Nanobody changes against bacterial holo-[acyl-carrier-protein] synthase

The starting design was a 112-residue nanobody (VHH) that sat with all three CDRs against an arginine-rich, largely helical face of bacterial holo-[acyl-carrier-protein] synthase. All structures were predicted, and each change was judged by a computed rating of the interface, with no bench measurements.

Target sequence: MLGIDMVNVERIELAIKRRERFLYRVFSPEEIEEVKNRKKFYEALAGKFACKEAVIKALGGGLSPKDISVMHREDGSPYIILSDRARKKFESFMVNSIVVSISHDGGFAIAVAMLEKEVI

Starting design: EVQLVESGGGLVQAGGSLRLSCVASGILIDDDYVAWYRQPPGNERDWVATIFLDSITYADSVKGRFTVSRDNAKNTLYLQMNSLEPEDTATYYCWDDWDEIWGQGTLVTVSS

Here is the predicted structure of the unmutated complex.
Amino acid sequence: MLGIDMVNVERIELAIKRRERFLYRVFSPEEIEEVKNRKKFYEALAGKFACKEAVIKALGGGLSPKDISVMHREDGSPYIILSDRARKKFESFMVNSIVVSISHDGGFAIAVAMLEKEVI
Amino acid sequence: EVQLVESGGGLVQAGGSLRLSCVASGILIDDDYVAWYRQPPGNERDWVATIFLDSITYADSVKGRFTVSRDNAKNTLYLQMNSLEPEDTATYYCWDDWDEIWGQGTLVTVSS
Repeated sequence: MLGIDMVNVERIELAIKRRERFLYRVFSPEEIEEVKNRKKFYEALAGKFACKEAVIKALGGGLSPKDISVMHREDGSPYIILSDRARKKFESFMVNSIVVSISHDGGFAIAVAMLEKEVI
Repeated sequence: EVQLVESGGGLVQAGGSLRLSCVASGILIDDDYVAWYRQPPGNERDWVATIFLDSITYADSVKGRFTVSRDNAKNTLYLQMNSLEPEDTATYYCWDDWDEIWGQGTLVTVSS
């Protein structure tokens, strides 16, 4: 299963500035802590949001952004952490992993999520 | 207090169209992560579609036939259902993910 999402960075920025609850309802404390001091704070959040939506689509929908935490390794590559609810959906696909990629350009963030199955 | 009230259900012939409404109070529909679900008779509740900001996603079973829209001035979410099939017969619910609130539902019956 494959999911893709594209998000306008300015739209995320305006949504957070309009109502702070957006930030805390969509992003975990760990996600916020990872990027709170970044110069491109809103771009980083938009990337995480696009990734959450891409993963939700790859899992067949019906999940919340808070079910998917998007973190980064030291080399900058993204990885995800699933809630119990999202993990149940993931396990129903009988696959080994979900791989994700995030890119930014021109005021947009785009993310791709793919369920990856290994042959035994 | 968050309340969601669905309306617009009824009896319609296969191939027909129907538009459902979900009127919200206690939240702003354009801020929250909101979804449509449906429960066919004798079955579990199935996800239909989700809207958040301008991002809209659909279950595969309804893609191309159903469209979600909203009217922020009326604080209302819509589900336009076209090319209805008997398998679309269900009680349709609006769901607010952030406050975990269901509406009471509106029944749609599609006859052949």

Numbering runs sequentially along each chain, without an antibody scheme. The binder's D30, D31 and D32 in CDR1, D54 in CDR2 and D99 in CDR3 formed salt bridges with the target's R11, R18, R19, R21 and R25. Binder F52 lay against target F22 and F49, and binder W98 against target R21, F22 and R25. Binder Y33 and D97 hydrogen-bonded to target E53 and S64, respectively, while framework W47 covered target G61 and G62. Each round changed the incumbent, meaning the best design so far, and was compared with it.

1. D30->A/D99->K was predicted to impair binding. Alanine in CDR1 gave up the salt bridge to target R18. In CDR3, lysine replaced the bridges to target R21 and R25 with a positive charge close to R21. The pair could not show which loss mattered more, and the starting design remained the incumbent.

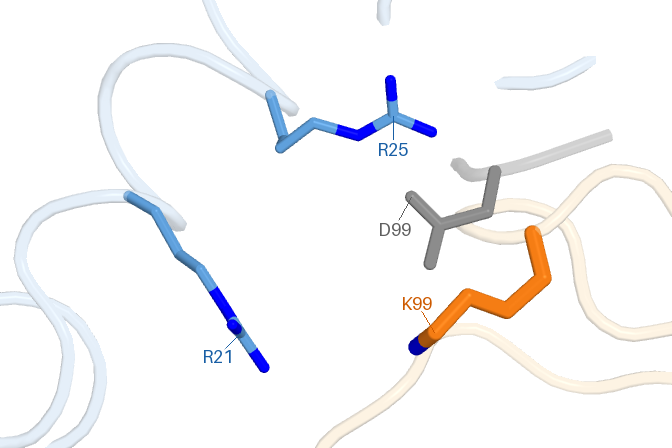
D99->K beside target R21 and R25, with the old side chain gray, the new one orange and target residues blue. Dashes in these pictures mark polar contacts in a single prediction; the text counts only contacts that most of the models share.

2. D30->Y left the modelled interface about as good as before and was not kept. Tyrosine only grazed target R18, where aspartate had formed a salt bridge. That bridge therefore looked dispensable, perhaps because neighboring D31 also paired with R18 in the starting design.

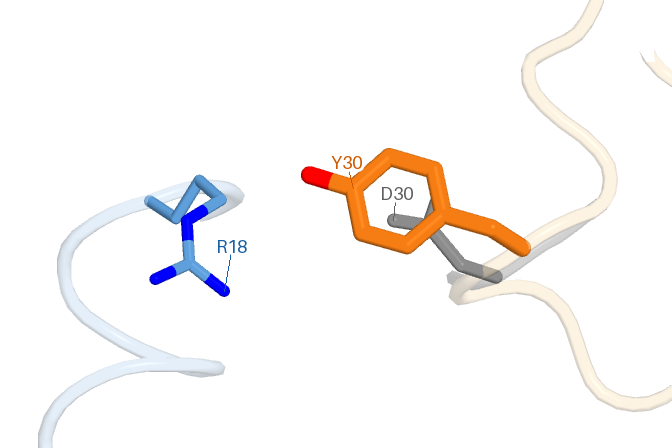
D30->Y with target R18.

3. With S55->W/D99->G, the modelled interaction got weaker. In CDR2, serine had only skimmed target D5 and E53, whereas tryptophan reached target V7, R11, I12 and F49. Glycine at 99 made no lasting contact, however, and the D31 bridge to target R18 and the W98 backbone hydrogen bond to target R25 also disappeared. Any benefit from the new packing did not rescue the pair.

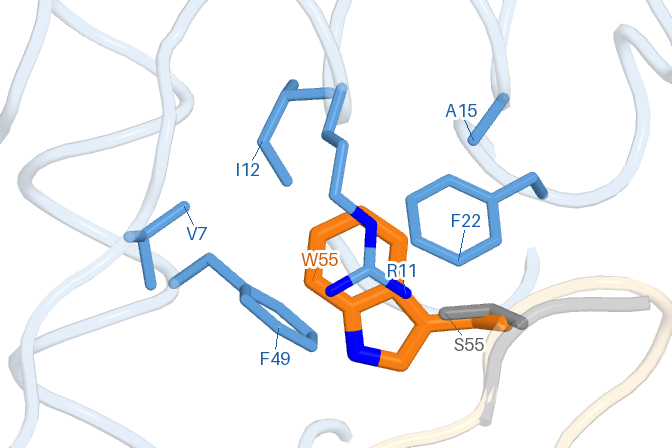
S55->W among target V7, R11, I12, A15, F22 and F49, with the previous binder laid onto the new pose.

4. D99->K on its own was disfavored by the calculation. Both bridges to target R21 and R25 were again replaced by a like charge near R21, and a new bridge from binder D30 to target R19 did not compensate. The likely reading was that this position needed an acid to answer the arginines.

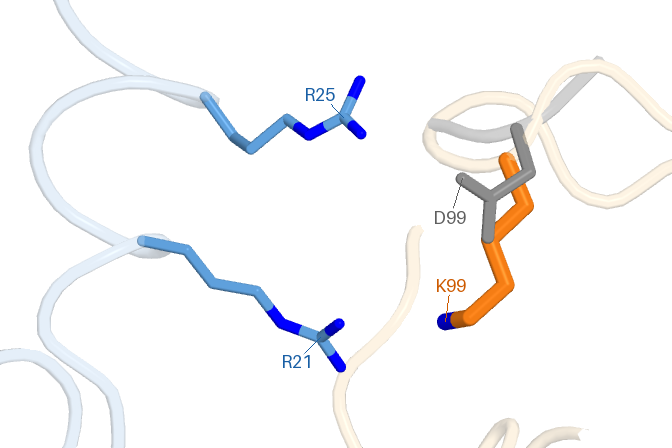
D99->K next to target R21 and R25.

5. Y33->F/L53->T was inferior by the score. Removing the tyrosine hydroxyl in CDR1 removed the hydrogen bond to target E53, although the ring now lay along target L63, S64 and P65. In CDR2, leucine had lightly touched target R11, I12, A15 and F22, and the smaller, more polar threonine reached only R11. Either change could have been responsible.

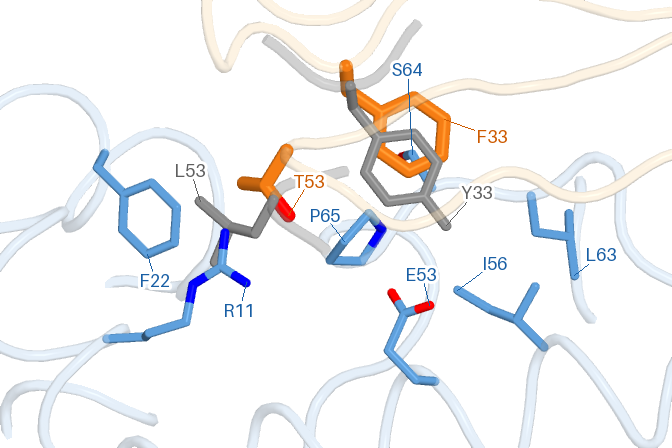
Y33->F/L53->T with target R11, F22, E53, I56, L63, S64 and P65.

6. The modelled interface deteriorated with D30->Q/D99->H. Glutamine merely brushed target R18 and histidine target R21, with none of the aspartates' salt bridges left. Since position 30 had tolerated tyrosine, losing the acid at 99 was the more plausible cause.

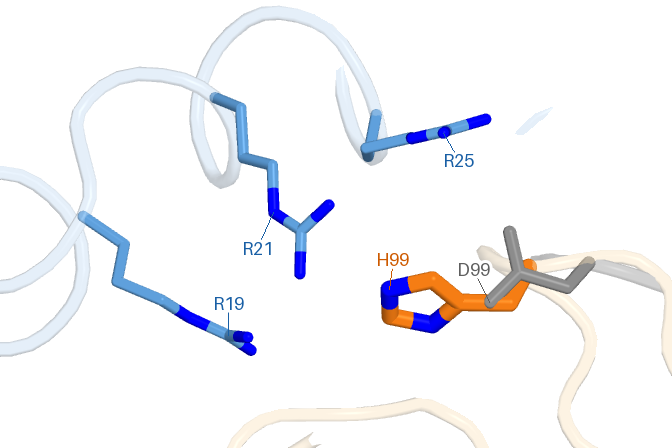
D99->H near target R19, R21 and R25.

7. W98->F was predicted to improve binding and became the incumbent. The smaller CDR3 ring kept target F22 and R25, traded contact with R21 for V26, and preserved the backbone hydrogen bond to R25. Binder E100 also gained a salt bridge to target K66. Phenylalanine probably fitted the nonpolar patch at F22 and V26 better than the bulkier indole.

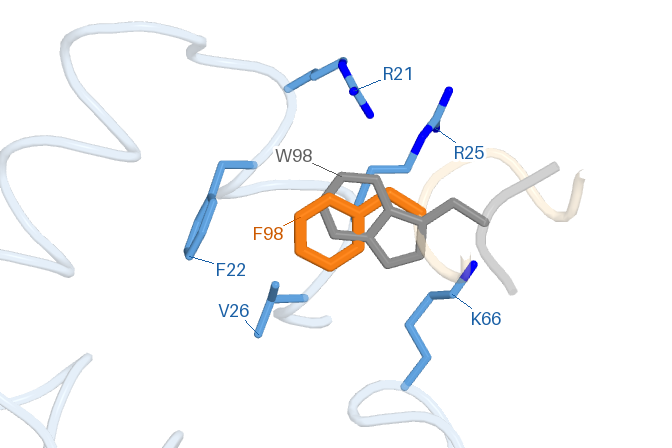
W98->F with target R21, F22, R25, V26 and K66.

8. D30->E/D32->A made no appreciable difference to the calculation, so the incumbent stayed. In that model, D30 had a salt bridge and a backbone hydrogen bond to target R11, whereas glutamate only skimmed R11 and R18. Alanine dropped the D32 bridge to target R21. These CDR1 charge pairs seemed individually less important than their presence suggested.

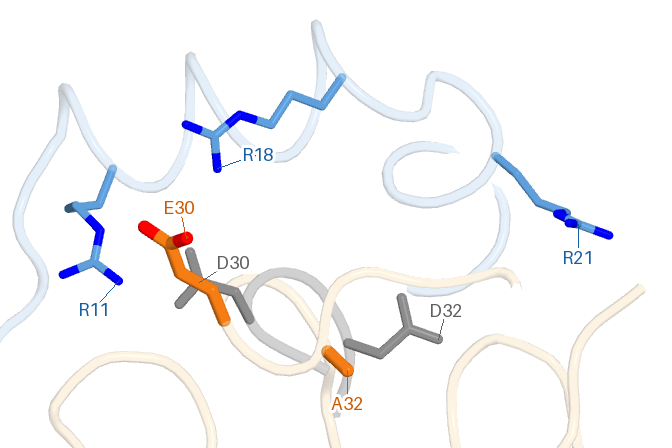
D30->E/D32->A with target R11, R18 and R21.

9. D97->T/F98->Y made the modelled interaction much weaker. Threonine still touched target S64 but lost the hydrogen bond to it. Tyrosine retained target F22, R25 and V26 and added P65, yet lost the backbone bond to R25. Losing both CDR3 hydrogen bonds, or bringing a hydroxyl into a nonpolar patch, may have been costly.

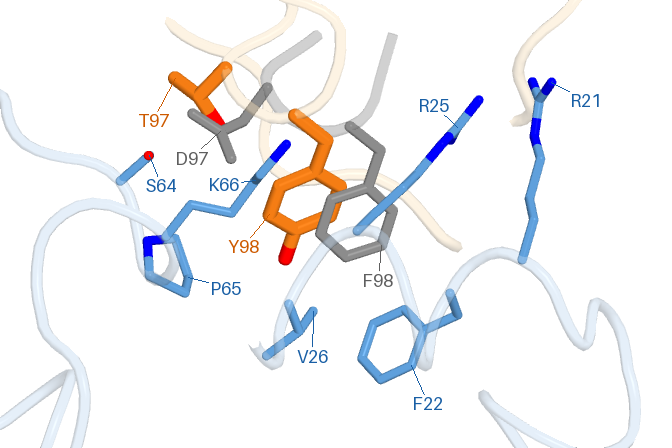
D97->T/F98->Y with target R21, F22, R25, V26, S64, P65 and K66.

10. F52->W/D97->K was strongly disfavored by the calculation. Binder F52 had rested against target I12, F22 and F49, and D97 had hydrogen-bonded to target S64. The variant could not be placed reliably, so there were no new contacts to interpret. Crowding by tryptophan and repulsion between lysine and the basic surface were both possible.

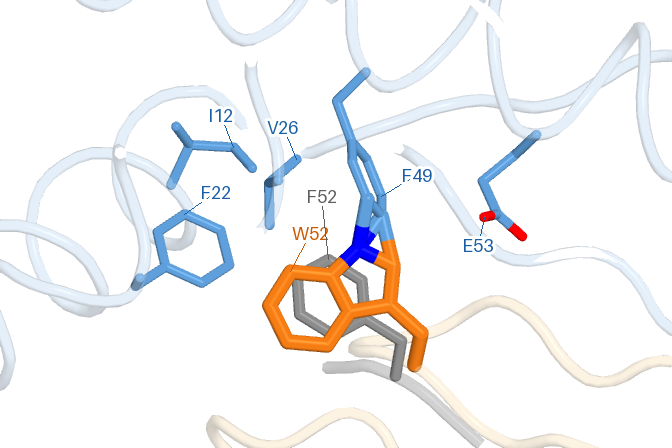
F52->W with target I12, F22, V26, F49 and E53.

11. The modelled interface improved with F52->L/I56->K, and both CDR2 changes were carried forward. Leucine kept target F49 and exchanged I12 and F22 for P65, while position 56 had no consistent contact before or after. CDR1 contacts shifted too: L28 gained a backbone hydrogen bond to target R19, D30 bridged to target R18, and Y33 left target E53. A like-charge encounter between binder R70 and target R11 also vanished. The binder may have settled into a better fit, though neither change was tested alone.

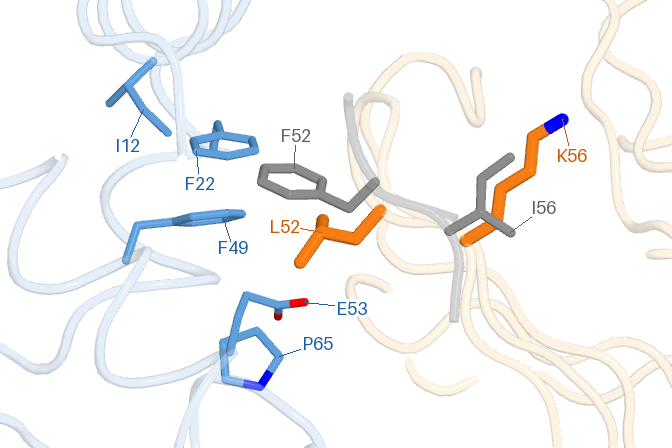
F52->L/I56->K with target I12, F22, F49, E53 and P65.

12. I29->N was predicted to impair binding. This CDR1 position was marginal either way, with isoleucine grazing target R19 and asparagine grazing R18 and R19. Its neighbors changed more: L28 lost its backbone bond to R19, and D30 switched from R18 to target R11. The isoleucine may have helped hold the loop in shape.

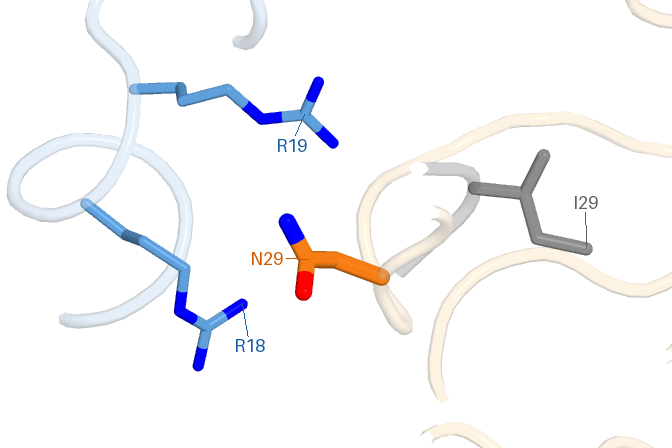
I29->N near target R18 and R19, with the previous binder laid onto the new pose.

13. Y33->W/E100->K was superior by the score and became the incumbent. Tryptophan kept what tyrosine had by then, a hydrogen bond to the backbone of target L63 and packing along L63, S64 and P65. Lysine in CDR3 gave up the bridge to target K66 and found no regular partner. The new contacts were elsewhere: binder D31 with target A15, binder L53 with target I12, and a hydrogen bond from binder S55 to target D5. The changed residues' own contacts did not explain the gain.

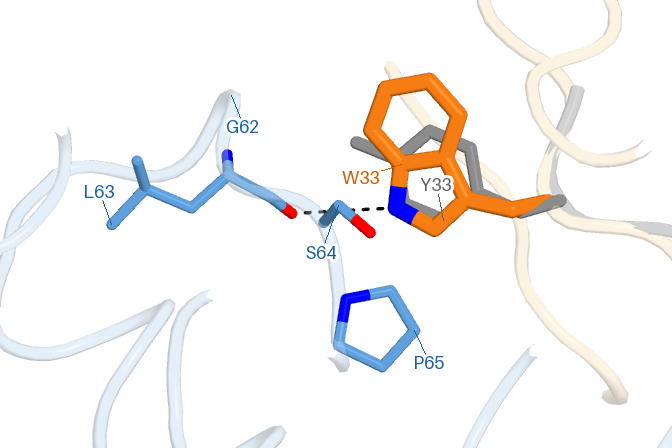
Y33->W with target G62, L63, S64 and P65.

14. With D30->E/D32->S, the modelled interface deteriorated. Glutamate kept the bridge to target R18, but its backbone bond moved from R19 to R11. Serine offered a hydrogen bond to R19 in place of bridges to R19 and R21. Binder W33 lost its bond to target L63, and binder R70 came near target R11 again. Because a similar pair had been neutral in round 8, the cost probably depended on how CDR1 now sat.

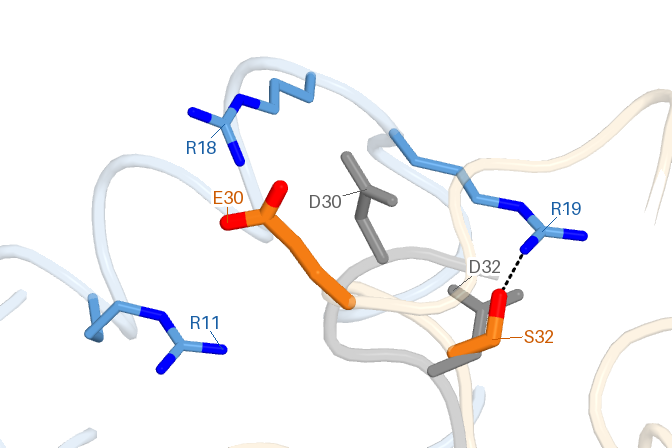
D30->E/D32->S with target R11, R18 and R19, the previous binder laid onto the new pose.

15. The modelled interaction got weaker with F98->S. Phenylalanine had been nestled among target R21, F22, R25 and V26, with a backbone bond to R25, and serine kept only a glancing contact with R25. A small polar side chain presumably left this patch unfilled.

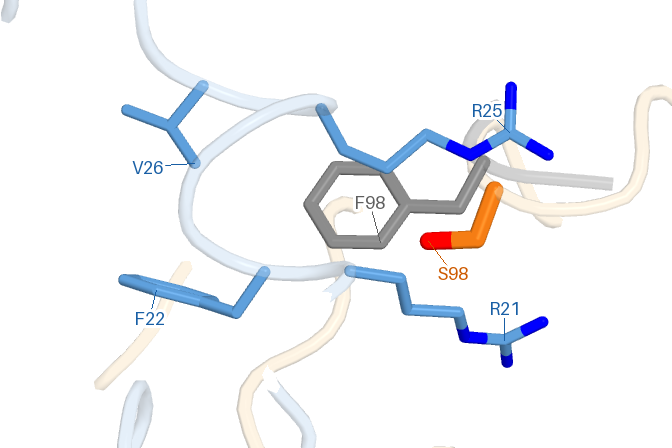
F98->S with target R21, F22, R25 and V26.

16. L28->D/W33->H came out about level by the score and was not adopted. Aspartate exchanged backbone bonds to target R19 and R21 for a salt bridge to R18. Histidine retained only target P65, losing L63 and S64, while binder D30 gained bonds to target R11. The new charge pairs may have offset the losses.

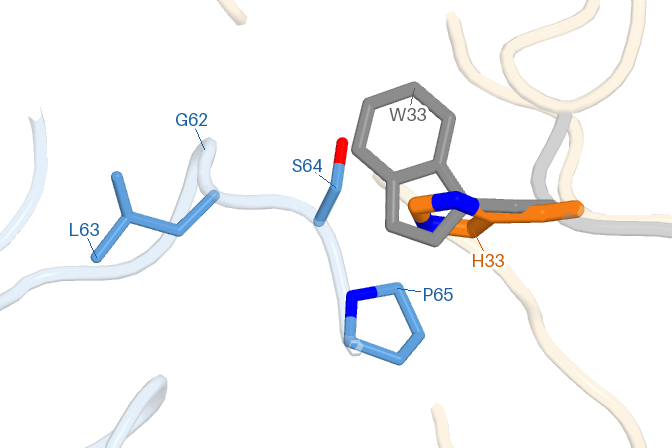
W33->H with target G62, L63, S64 and P65.

17. L52->A/F98->Y was disfavored by the calculation. Alanine only skimmed target F49 and E53, where leucine had been seated against F49 and P65. Tyrosine kept target R21 and R25 but lost F22, V26 and the backbone bond, and binder W33 moved from target L63 toward F49 and E53. Thinner nonpolar packing at both sites was a plausible cause.

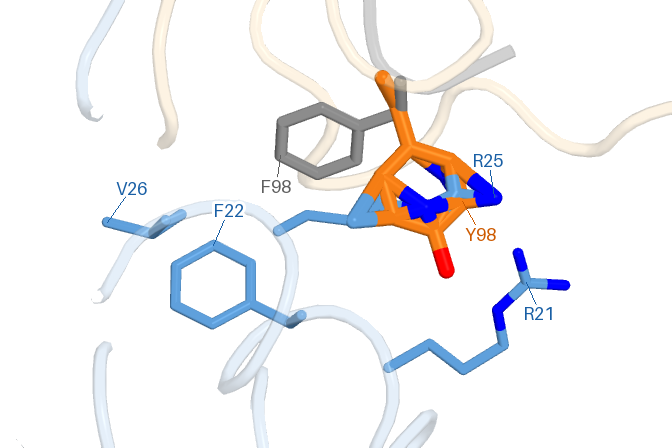
F98->Y with target R21, F22, R25 and V26.

18. D30->E alone left predicted binding essentially unchanged, and the incumbent stood. The longer acid still lay against target R18 and bridged to it, though the backbone bond to R19 went, as did the bridge from binder D54 to target R11. This pointed to D32->S, alone or in combination, as the liability in round 14.

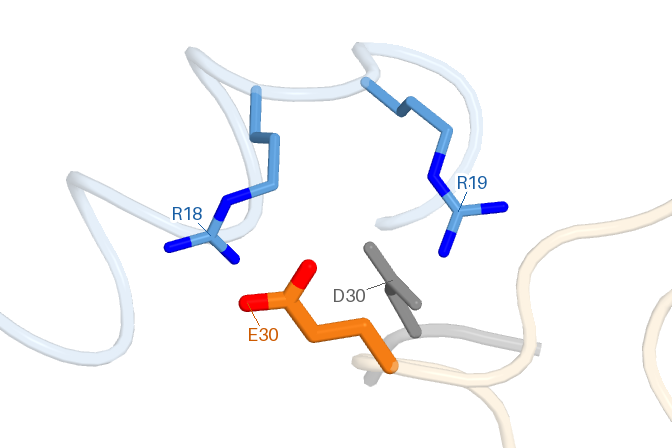
D30->E with target R18 and R19.

19. L52->F/L53->D was far inferior by the score. Phenylalanine added target F22 and V26 to leucine's contacts with F49 and P65. Aspartate formed a bridge to target R11 but abandoned the packing with I12, F22 and F49, and several CDR1 bonds rearranged. Phenylalanine at 52 had been workable earlier, so a charge beside that hydrophobic patch was the likelier problem, although it was not isolated.

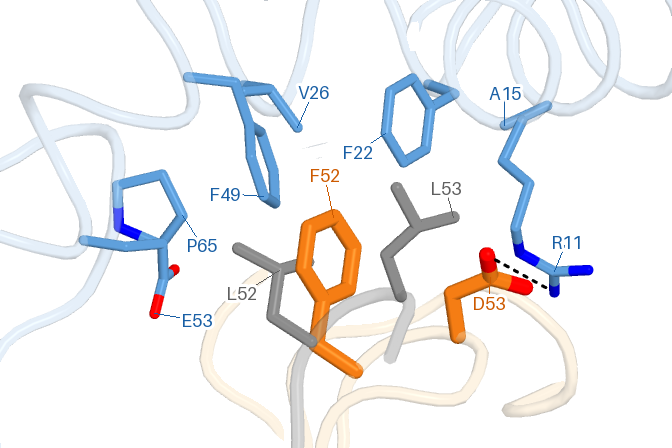
L52->F/L53->D with target R11, A15, F22, V26, F49, E53 and P65.

The best design overall was the incumbent from round 13, carrying Y33->W/F52->L/I56->K/W98->F/E100->K. It had a confidently modelled interface and was predicted to bind far better than the start.

Final design: EVQLVESGGGLVQAGGSLRLSCVASGILIDDDWVAWYRQPPGNERDWVATILLDSKTYADSVKGRFTVSRDNAKNTLYLQMNSLEPEDTATYYCWDDFDKIWGQGTLVTVSS

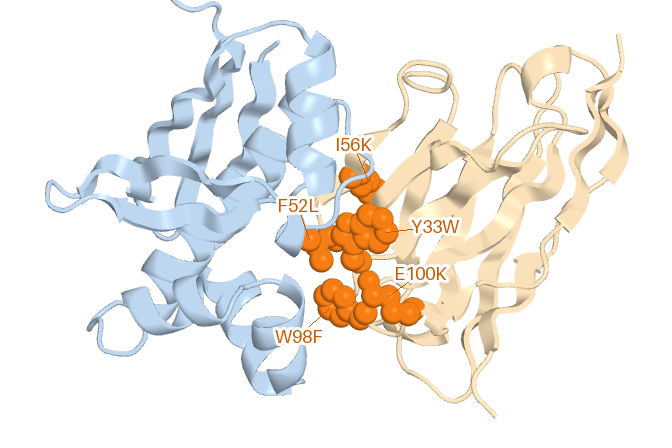
The whole final complex, with the target pale blue, the binder pale orange and side chains that differ from the start as orange spheres.

For this target, the predictions favored nonpolar contacts of moderate size surrounded by acids. The clearest single-change evidence was in CDR3: phenylalanine at binder 98, against target F22, R25 and V26, beat both tryptophan and serine, and aspartate at 99, facing target R21, beat lysine. Paired changes supported leucines at binder 52 and 53 over the target's I12, F22, F49 and P65, tryptophan at 33 along target L63 to P65, and D97 bonded to target S64. Binder D30, D31, D32 and D54 met the target's arginines, with position 30 tolerant of substitution, and I29 seemed worth keeping for loop shape.

The calculations argued against removing the acid at binder 99 or shrinking 98 to serine. With less certainty, they also disfavored polar or charged residues at 53, tryptophan or alanine at 52, tyrosine at 98 and replacing D97. Lysine was accommodated at 56 and 100, where it had no steady contact, but was disfavored directly opposite the target's arginines.